Designing a minibinder against a peptidase S24/S26A/S26B/S26C domain-containing protein

The target is a peptidase S24/S26A/S26B/S26C domain-containing protein from a Halobacteriovoraceae bacterium.

Target sequence: MKITKEEFNKIKSNFKKPRQVKILTGSMDPFIKAGDRVTIRPFNSEDLKEFDTIVFWQDDKLICHFLYKKEVRSDSLVYHTKGLNSKELDSPVNEEQILGVVTAPTLPSWKKFLMRFIF

Starting binder sequence: NEEEESESEAEQVARLNISLASGSDDELIAFLKKISDSVLSTFVNAVVKDIKENNSISAEARKELKAFLKKILKRKDLSDKKREAFESLLEAVQ

Predicted starting complex, target first:
Amino acid sequence: MKITKEEFNKIKSNFKKPRQVKILTGSMDPFIKAGDRVTIRPFNSEDLKEFDTIVFWQDDKLICHFLYKKEVRSDSLVYHTKGLNSKELDSPVNEEQILGVVTAPTLPSWKKFLMRFIF
Amino acid sequence: NEEEESESEAEQVARLNISLASGSDDELIAFLKKISDSVLSTFVNAVVKDIKENNSISAEARKELKAFLKKILKRKDLSDKKREAFESLLEAVQ
Repeated sequence: MKITKEEFNKIKSNFKKPRQVKILTGSMDPFIKAGDRVTIRPFNSEDLKEFDTIVFWQDDKLICHFLYKKEVRSDSLVYHTKGLNSKELDSPVNEEQILGVVTAPTLPSWKKFLMRFIF
Repeated sequence: NEEEESESEAEQVARLNISLASGSDDELIAFLKKISDSVLSTFVNAVVKDIKENNSISAEARKELKAFLKKILKRKDLSDKKREAFESLLEAVQ
């Protein structure tokens, strides 16, 4: 299902409190399986850590992937994301594209730490 | 083992991500016993180096990793090289 930029901006502006969403793809399997419902909260850019799971708009769709790295470009943050089963990094994500942060399920801190060395 | 000869070290590294993301410590332990000693040693040495040089591991992650390492080191079926790698990591997180 395609979501236009204008539709996404309206969804984001109306997203005020945690809710459940259904994940339609297997790019995060077995961590998040196709058909799973996950809980997301509204985005606060200063809260994001490596290997948080975020939902963002790109290519006319909502995508749920790991945050791999944050990069400062001029005066803004650029977010580099990748699915668990993806071969390549996603195209860079701007703050405006981020809908929210997955709060369930989450990886334990030690696994997030170790993944920094192999992802 | 002839049936396992098809999996390269790069494929083992890719599967390590998936194994870490699984919900079971027992499945992760089984996978870590199965991968080559070289893949495990390379991975562990990078982690140990970062802990020693940058101390970037959080207190929570350190406690959790220590507990996992104590569990895997109780196994009697680890190769000598794997045991040495896990022991070095346990010492780094002490």

All structures and binding outcomes here come from computer prediction, and none has been measured.

The first variant is N17R/L20V, in the binder's first helix. Asn17 touches the target's Ile118 and Phe119, while Leu20 meets its Leu114, Met115 and Ile118 and makes a backbone hydrogen bond to its Lys111. Predicted binding is stronger, and this becomes the running best. Arg17 reaches the target's Leu84 and Met115 and hydrogen-bonds to its Ile118 backbone. Val20 keeps the Lys111 bond, and the binder's Gly23 adds another. The smaller valine may help the helix settle, though either swap could be responsible.

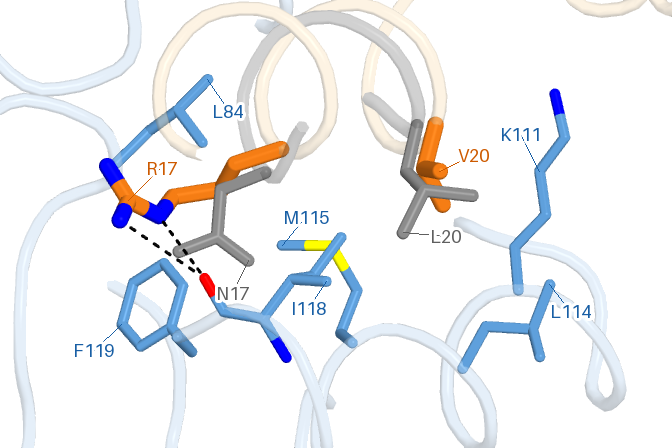
L20V and N17R near the target's Lys111, Met115 and Ile118, with old side chains gray, new ones orange and target residues blue. Here and below, any dashes link polar atoms that lie close in one sampled model; only those that persist from model to model count as bonds in the text.

In L28M/A61I, both original residues touch the target's Trp110, and Ala61 also meets its Ser109. The pair is predicted to be tolerated, and the running best stays. Ile61 extends to the target's Phe113, but Arg17 loses contacts elsewhere, so gains and losses may cancel.

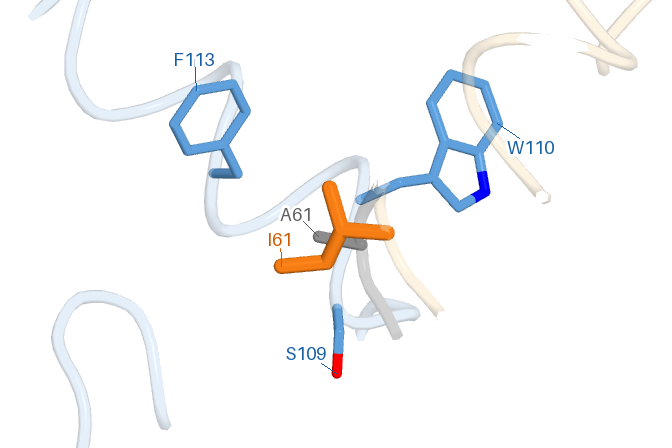
A61I with the target's Ser109, Trp110 and Phe113.

R17I/V20I alters Arg17, bonded to the target's Ile118 backbone, and Val20, which lies against its Lys111, Met115 and Ile118. Predicted binding is essentially unchanged, so neither swap is kept. Ile17 trades the hydrogen bond for nonpolar contact, while Ile20, branched near the backbone like valine, retains the Lys111 bond. Arginine thus seems replaceable.

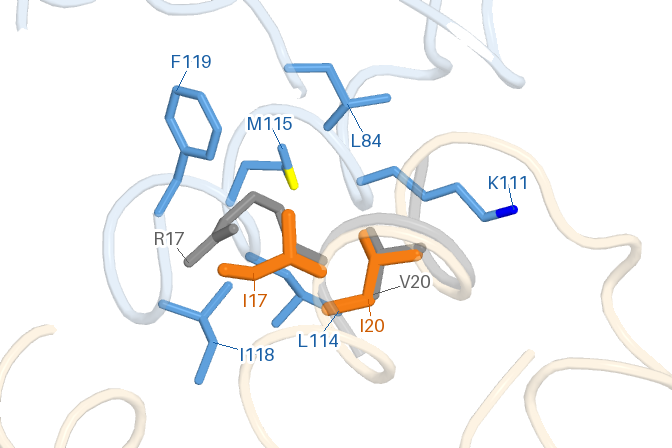
R17I and V20I with the target's Lys111, Met115, Ile118 and Phe119.

R17L/D50W changes Arg17 again, along with Asp50 in the third helix, which forms a salt bridge with the target's Arg116 and touches its Phe117. This variant is expected to hurt and is dropped. Leu17 keeps similar neighbors without the hydrogen bond. Trp50 adds the target's Phe113, but the salt bridge and the binder's Ser56 bond to Arg116 disappear. The previous variant lost that bridge without penalty, so tryptophan's bulk may be the greater problem.

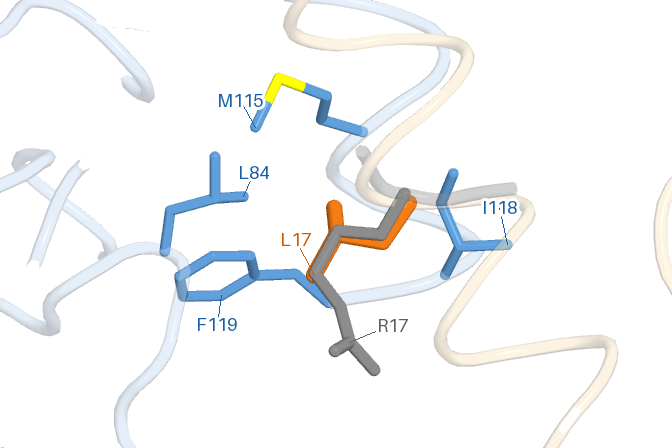
R17L with the target's Leu84, Met115, Ile118 and Phe119.

I18K/N54Y replaces Ile18, which rests on the target's Pro30 and Leu84, and Asn54, which has no consistent partner. Predicted binding holds about level, and the running best stands. Lys18 keeps both contacts and hydrogen-bonds to the target's Asn85, suggesting room for a polar tip. Tyr54 finds no lasting contact.

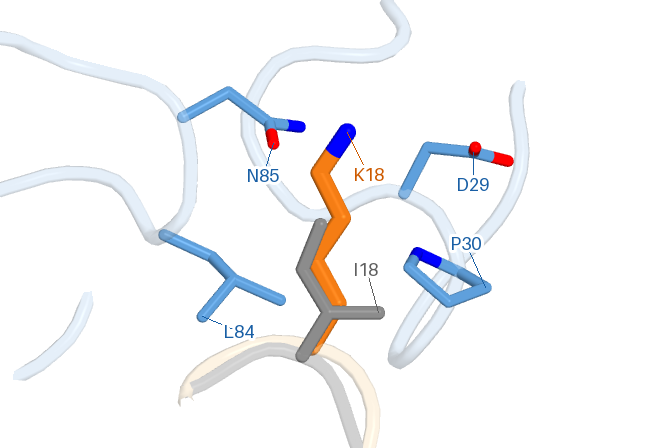
I18K with the target's Pro30, Leu84 and Asn85.

I18Q/V47M changes the same Ile18 together with Val47, which faces the target's Phe113, Leu114 and Phe117. Predicted binding is improved, and both swaps join the running best. Gln18 hydrogen-bonds to the target's Asn85, while Met47 keeps valine's partners. Since lysine made that bond without a gain, flexible methionine may be filling the hydrophobic patch better, but neither swap is tested alone.

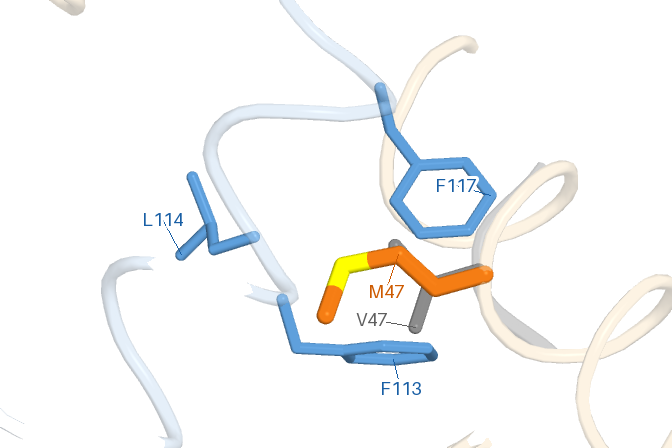
V47M with the target's Phe113, Leu114 and Phe117.

In A21R/D25E, Ala21 sits against the target's Phe31 and Leu84, while Asp25 only grazes its Trp110 and Lys111. The variant is predicted to be severely damaging and is discarded. Glu25 remains peripheral. Arg21 meets the target's Pro30 in place of Phe31, and the binder's Val13, Arg17 and Gln18 each lose an interaction. A long, charged side chain probably disturbs how the first helix sits.

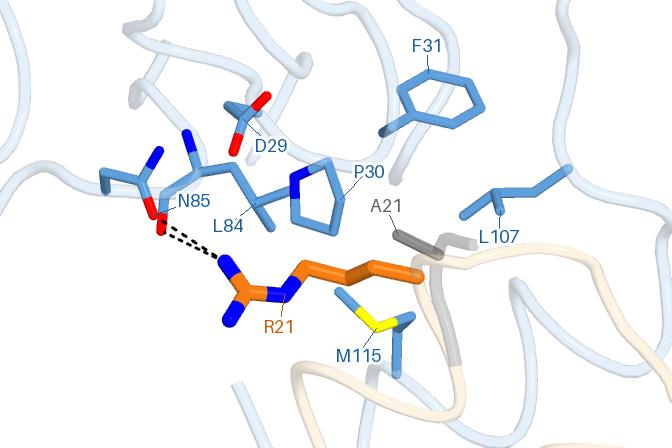
A21R with the target's Pro30, Phe31 and Leu84.

S56L/E60K replaces Ser56, a loop residue hydrogen-bonded to the target's Arg116, and Glu60, bonded to its Ser109. The swaps are predicted to be tolerated but are not adopted. Leu56 hardly reaches Arg116, and Lys60 touches Ser109 without bonding. Both hydrogen bonds appear dispensable, perhaps because water competes for them.

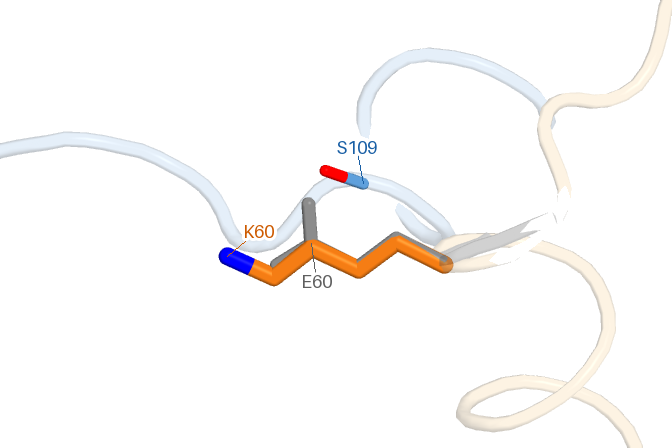
E60K with the target's Ser109.

V13I/V20L enlarges Val13, which touches the target's Ile118, and Val20, now against its Lys111, Leu114 and Met115. Predicted binding is weaker, so both valines stay. The new side chains keep the same neighbors, but position 20 loses its backbone bond to Lys111. Leucine may fit less well than valine, although it made that bond in the starting design.

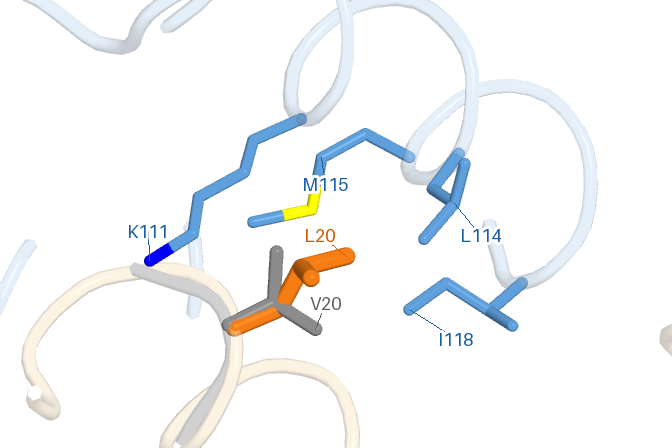
V20L with the target's Lys111, Leu114, Met115 and Ile118.

V20L/F68K pairs that swap at Val20 with one at Phe68, which lies against the target's Trp110 from the fourth helix. Predicted binding is sharply reduced, and the variant is set aside. Leu20 again lacks the Lys111 bond. Lys68 still touches Trp110, but the binder's Ala61 no longer does. The steeper drop than with V13I/V20L suggests that lysine substitutes poorly for an aromatic ring here.

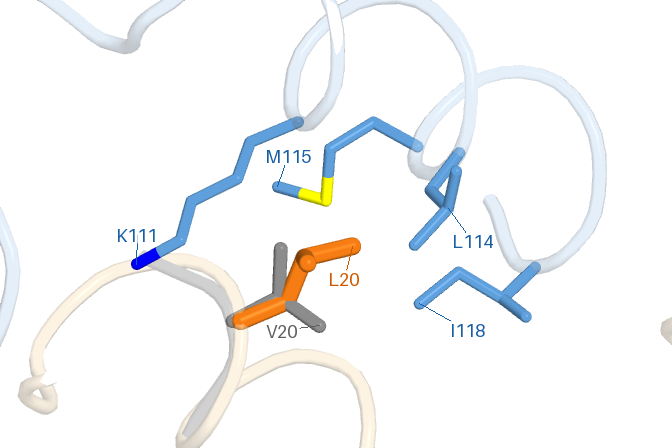
V20L near the target's Lys111, Leu114, Met115 and Ile118.

S56N/F68Y revisits Ser56, bonded to the target's Arg116, and Phe68, beside its Trp110. Predicted binding scarcely moves, leaving the running best in place. Asn56 gives up the bond, while Tyr68 preserves the tryptophan contact, consistent with a preference for a ring at that position.

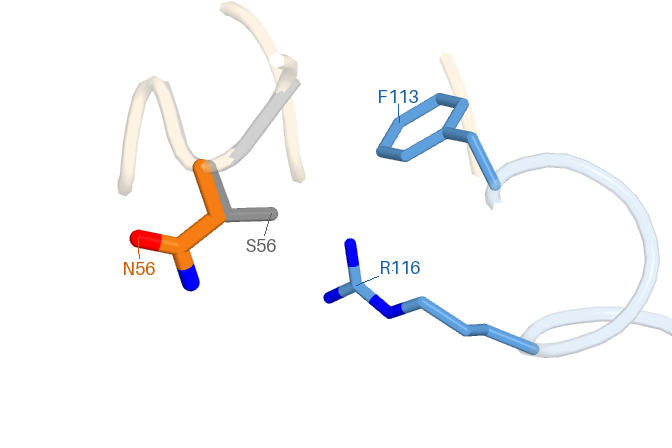
S56N with the target's Phe113 and Arg116.

E64Q/L65V changes two residues that touch the target's Trp110, with Glu64 also hydrogen-bonding to the backbone of its Ser109 and Trp110. The pair is expected neither to help nor to hurt, and is not kept. Both new residues still meet the tryptophan, and Gln64 retains the bond to its backbone. The negative charge seems unnecessary.

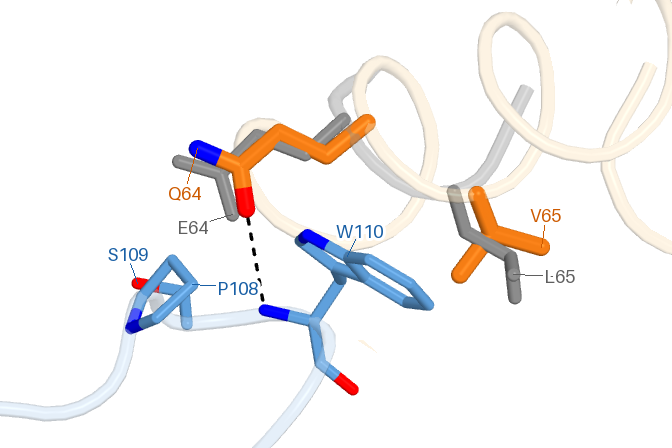
E64Q and L65V with the target's Pro108, Ser109 and Trp110.

R17Q/A21F replaces Arg17, against the target's Ile118 and Phe119, and Ala21, against its Phe31 and Leu84. Predicted binding is much weaker, and the running best remains. Gln17 preserves the bond to the Ile118 backbone, which points suspicion at Phe21. That ring additionally reaches the target's Phe66, Leu107 and Met115, but extra contact in a tight space may mean crowding.

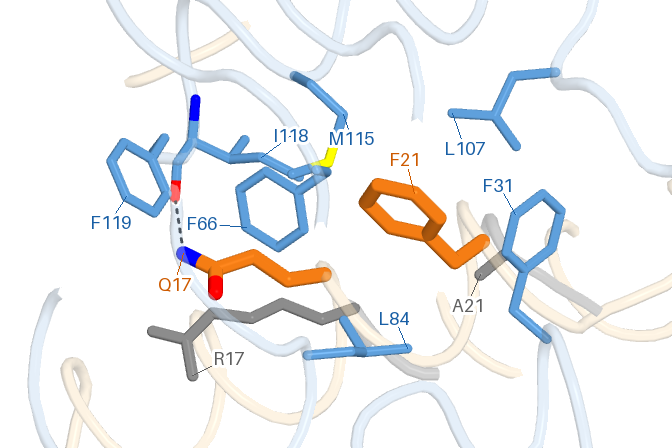
A21F and R17Q with the target's Phe31, Phe66, Leu84 and Ile118.

V20D/L28Y alters Val20, beside the target's Lys111, Leu114 and Met115, and Leu28, beside its Trp110. It is expected to hurt badly and is not carried forward. Tyr28 adds contact with Leu114, but the binder's Asp20 and Gly23 both lack their backbone bonds to Lys111. Placing a carboxylate among nonpolar groups is probably costly even near a lysine, though tyrosine's bulk may contribute.

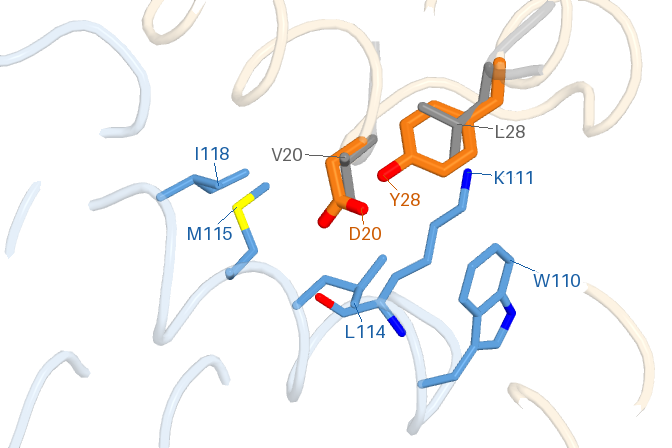
V20D and L28Y with the target's Trp110, Lys111, Leu114 and Met115.

A21Q/E64I changes Ala21, against the target's Phe31 and Leu84, and Glu64, bonded to its Ser109 and Trp110 backbone. This pair is predicted to be strongly damaging and is dropped. Gln21 spreads to the target's Pro30 and Leu107, while Ile64 cannot make the hydrogen bonds. Either could matter, but charged, aromatic and neutral polar replacements for Ala21 all accompany large losses, implicating size.

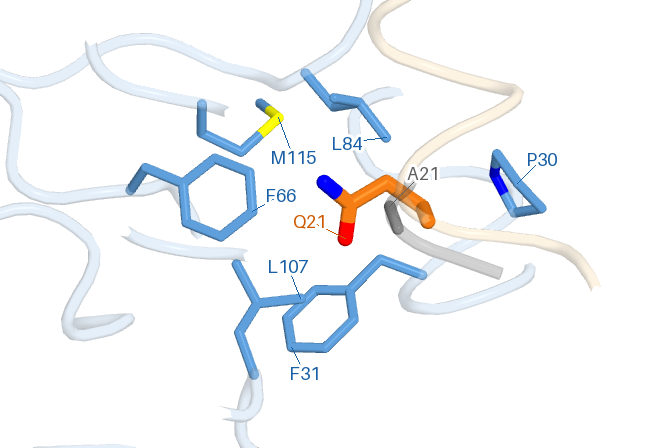
A21Q with the target's Pro30, Phe31, Leu84 and Leu107.

G23S/I57A changes two loop residues: Gly23, whose backbone bonds to the target's Lys111, and Ile57, which touches its Phe113. Predicted binding is about the same, and neither swap is retained. Both interactions survive, suggesting that neither depends on the original residue.

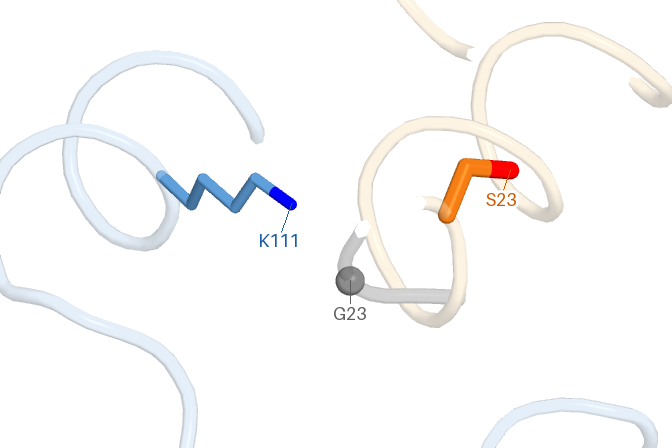
G23S with the target's Lys111.

The best design overall carries N17R/I18Q/L20V/V47M. Its predicted binding is far stronger than that of the starting design, and its interface is modelled with confidence.

Final binder sequence: NEEEESESEAEQVARLRQSVASGSDDELIAFLKKISDSVLSTFVNAMVKDIKENNSISAEARKELKAFLKKILKRKDLSDKKREAFESLLEAVQ

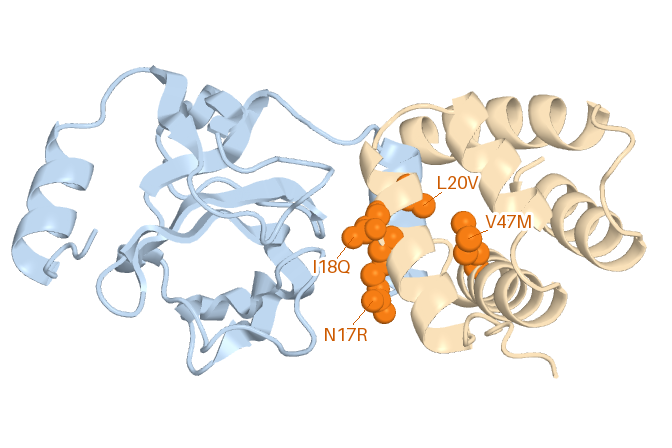
The whole final complex, with the target pale blue, the binder pale orange and side chains that differ from the start as orange spheres.

The predictions favor a binder that covers the target's hydrophobic helical surface from Trp110 to Ile118. They favor methionine at binder position 47 against the target's Phe113, Leu114 and Phe117, an aromatic ring at 68 against its Trp110, and valine or isoleucine at 20, with backbone bonds to its Lys111. Position 21 does best as a small alanine against the target's Phe31 and Leu84.

Around this core, the favored binder has Arg17 bonding to the target's Ile118 backbone, Gln18 reaching its Asn85, and glutamate or glutamine at 64 bonding to its Trp110 backbone. Binder positions 56, 57 and 60 are forgiving. Because the swaps come in pairs, individual preferences remain inferences, but the predictions argue against anything large at 21, aspartate or leucine at 20, lysine at 68 and probably tryptophan at 50.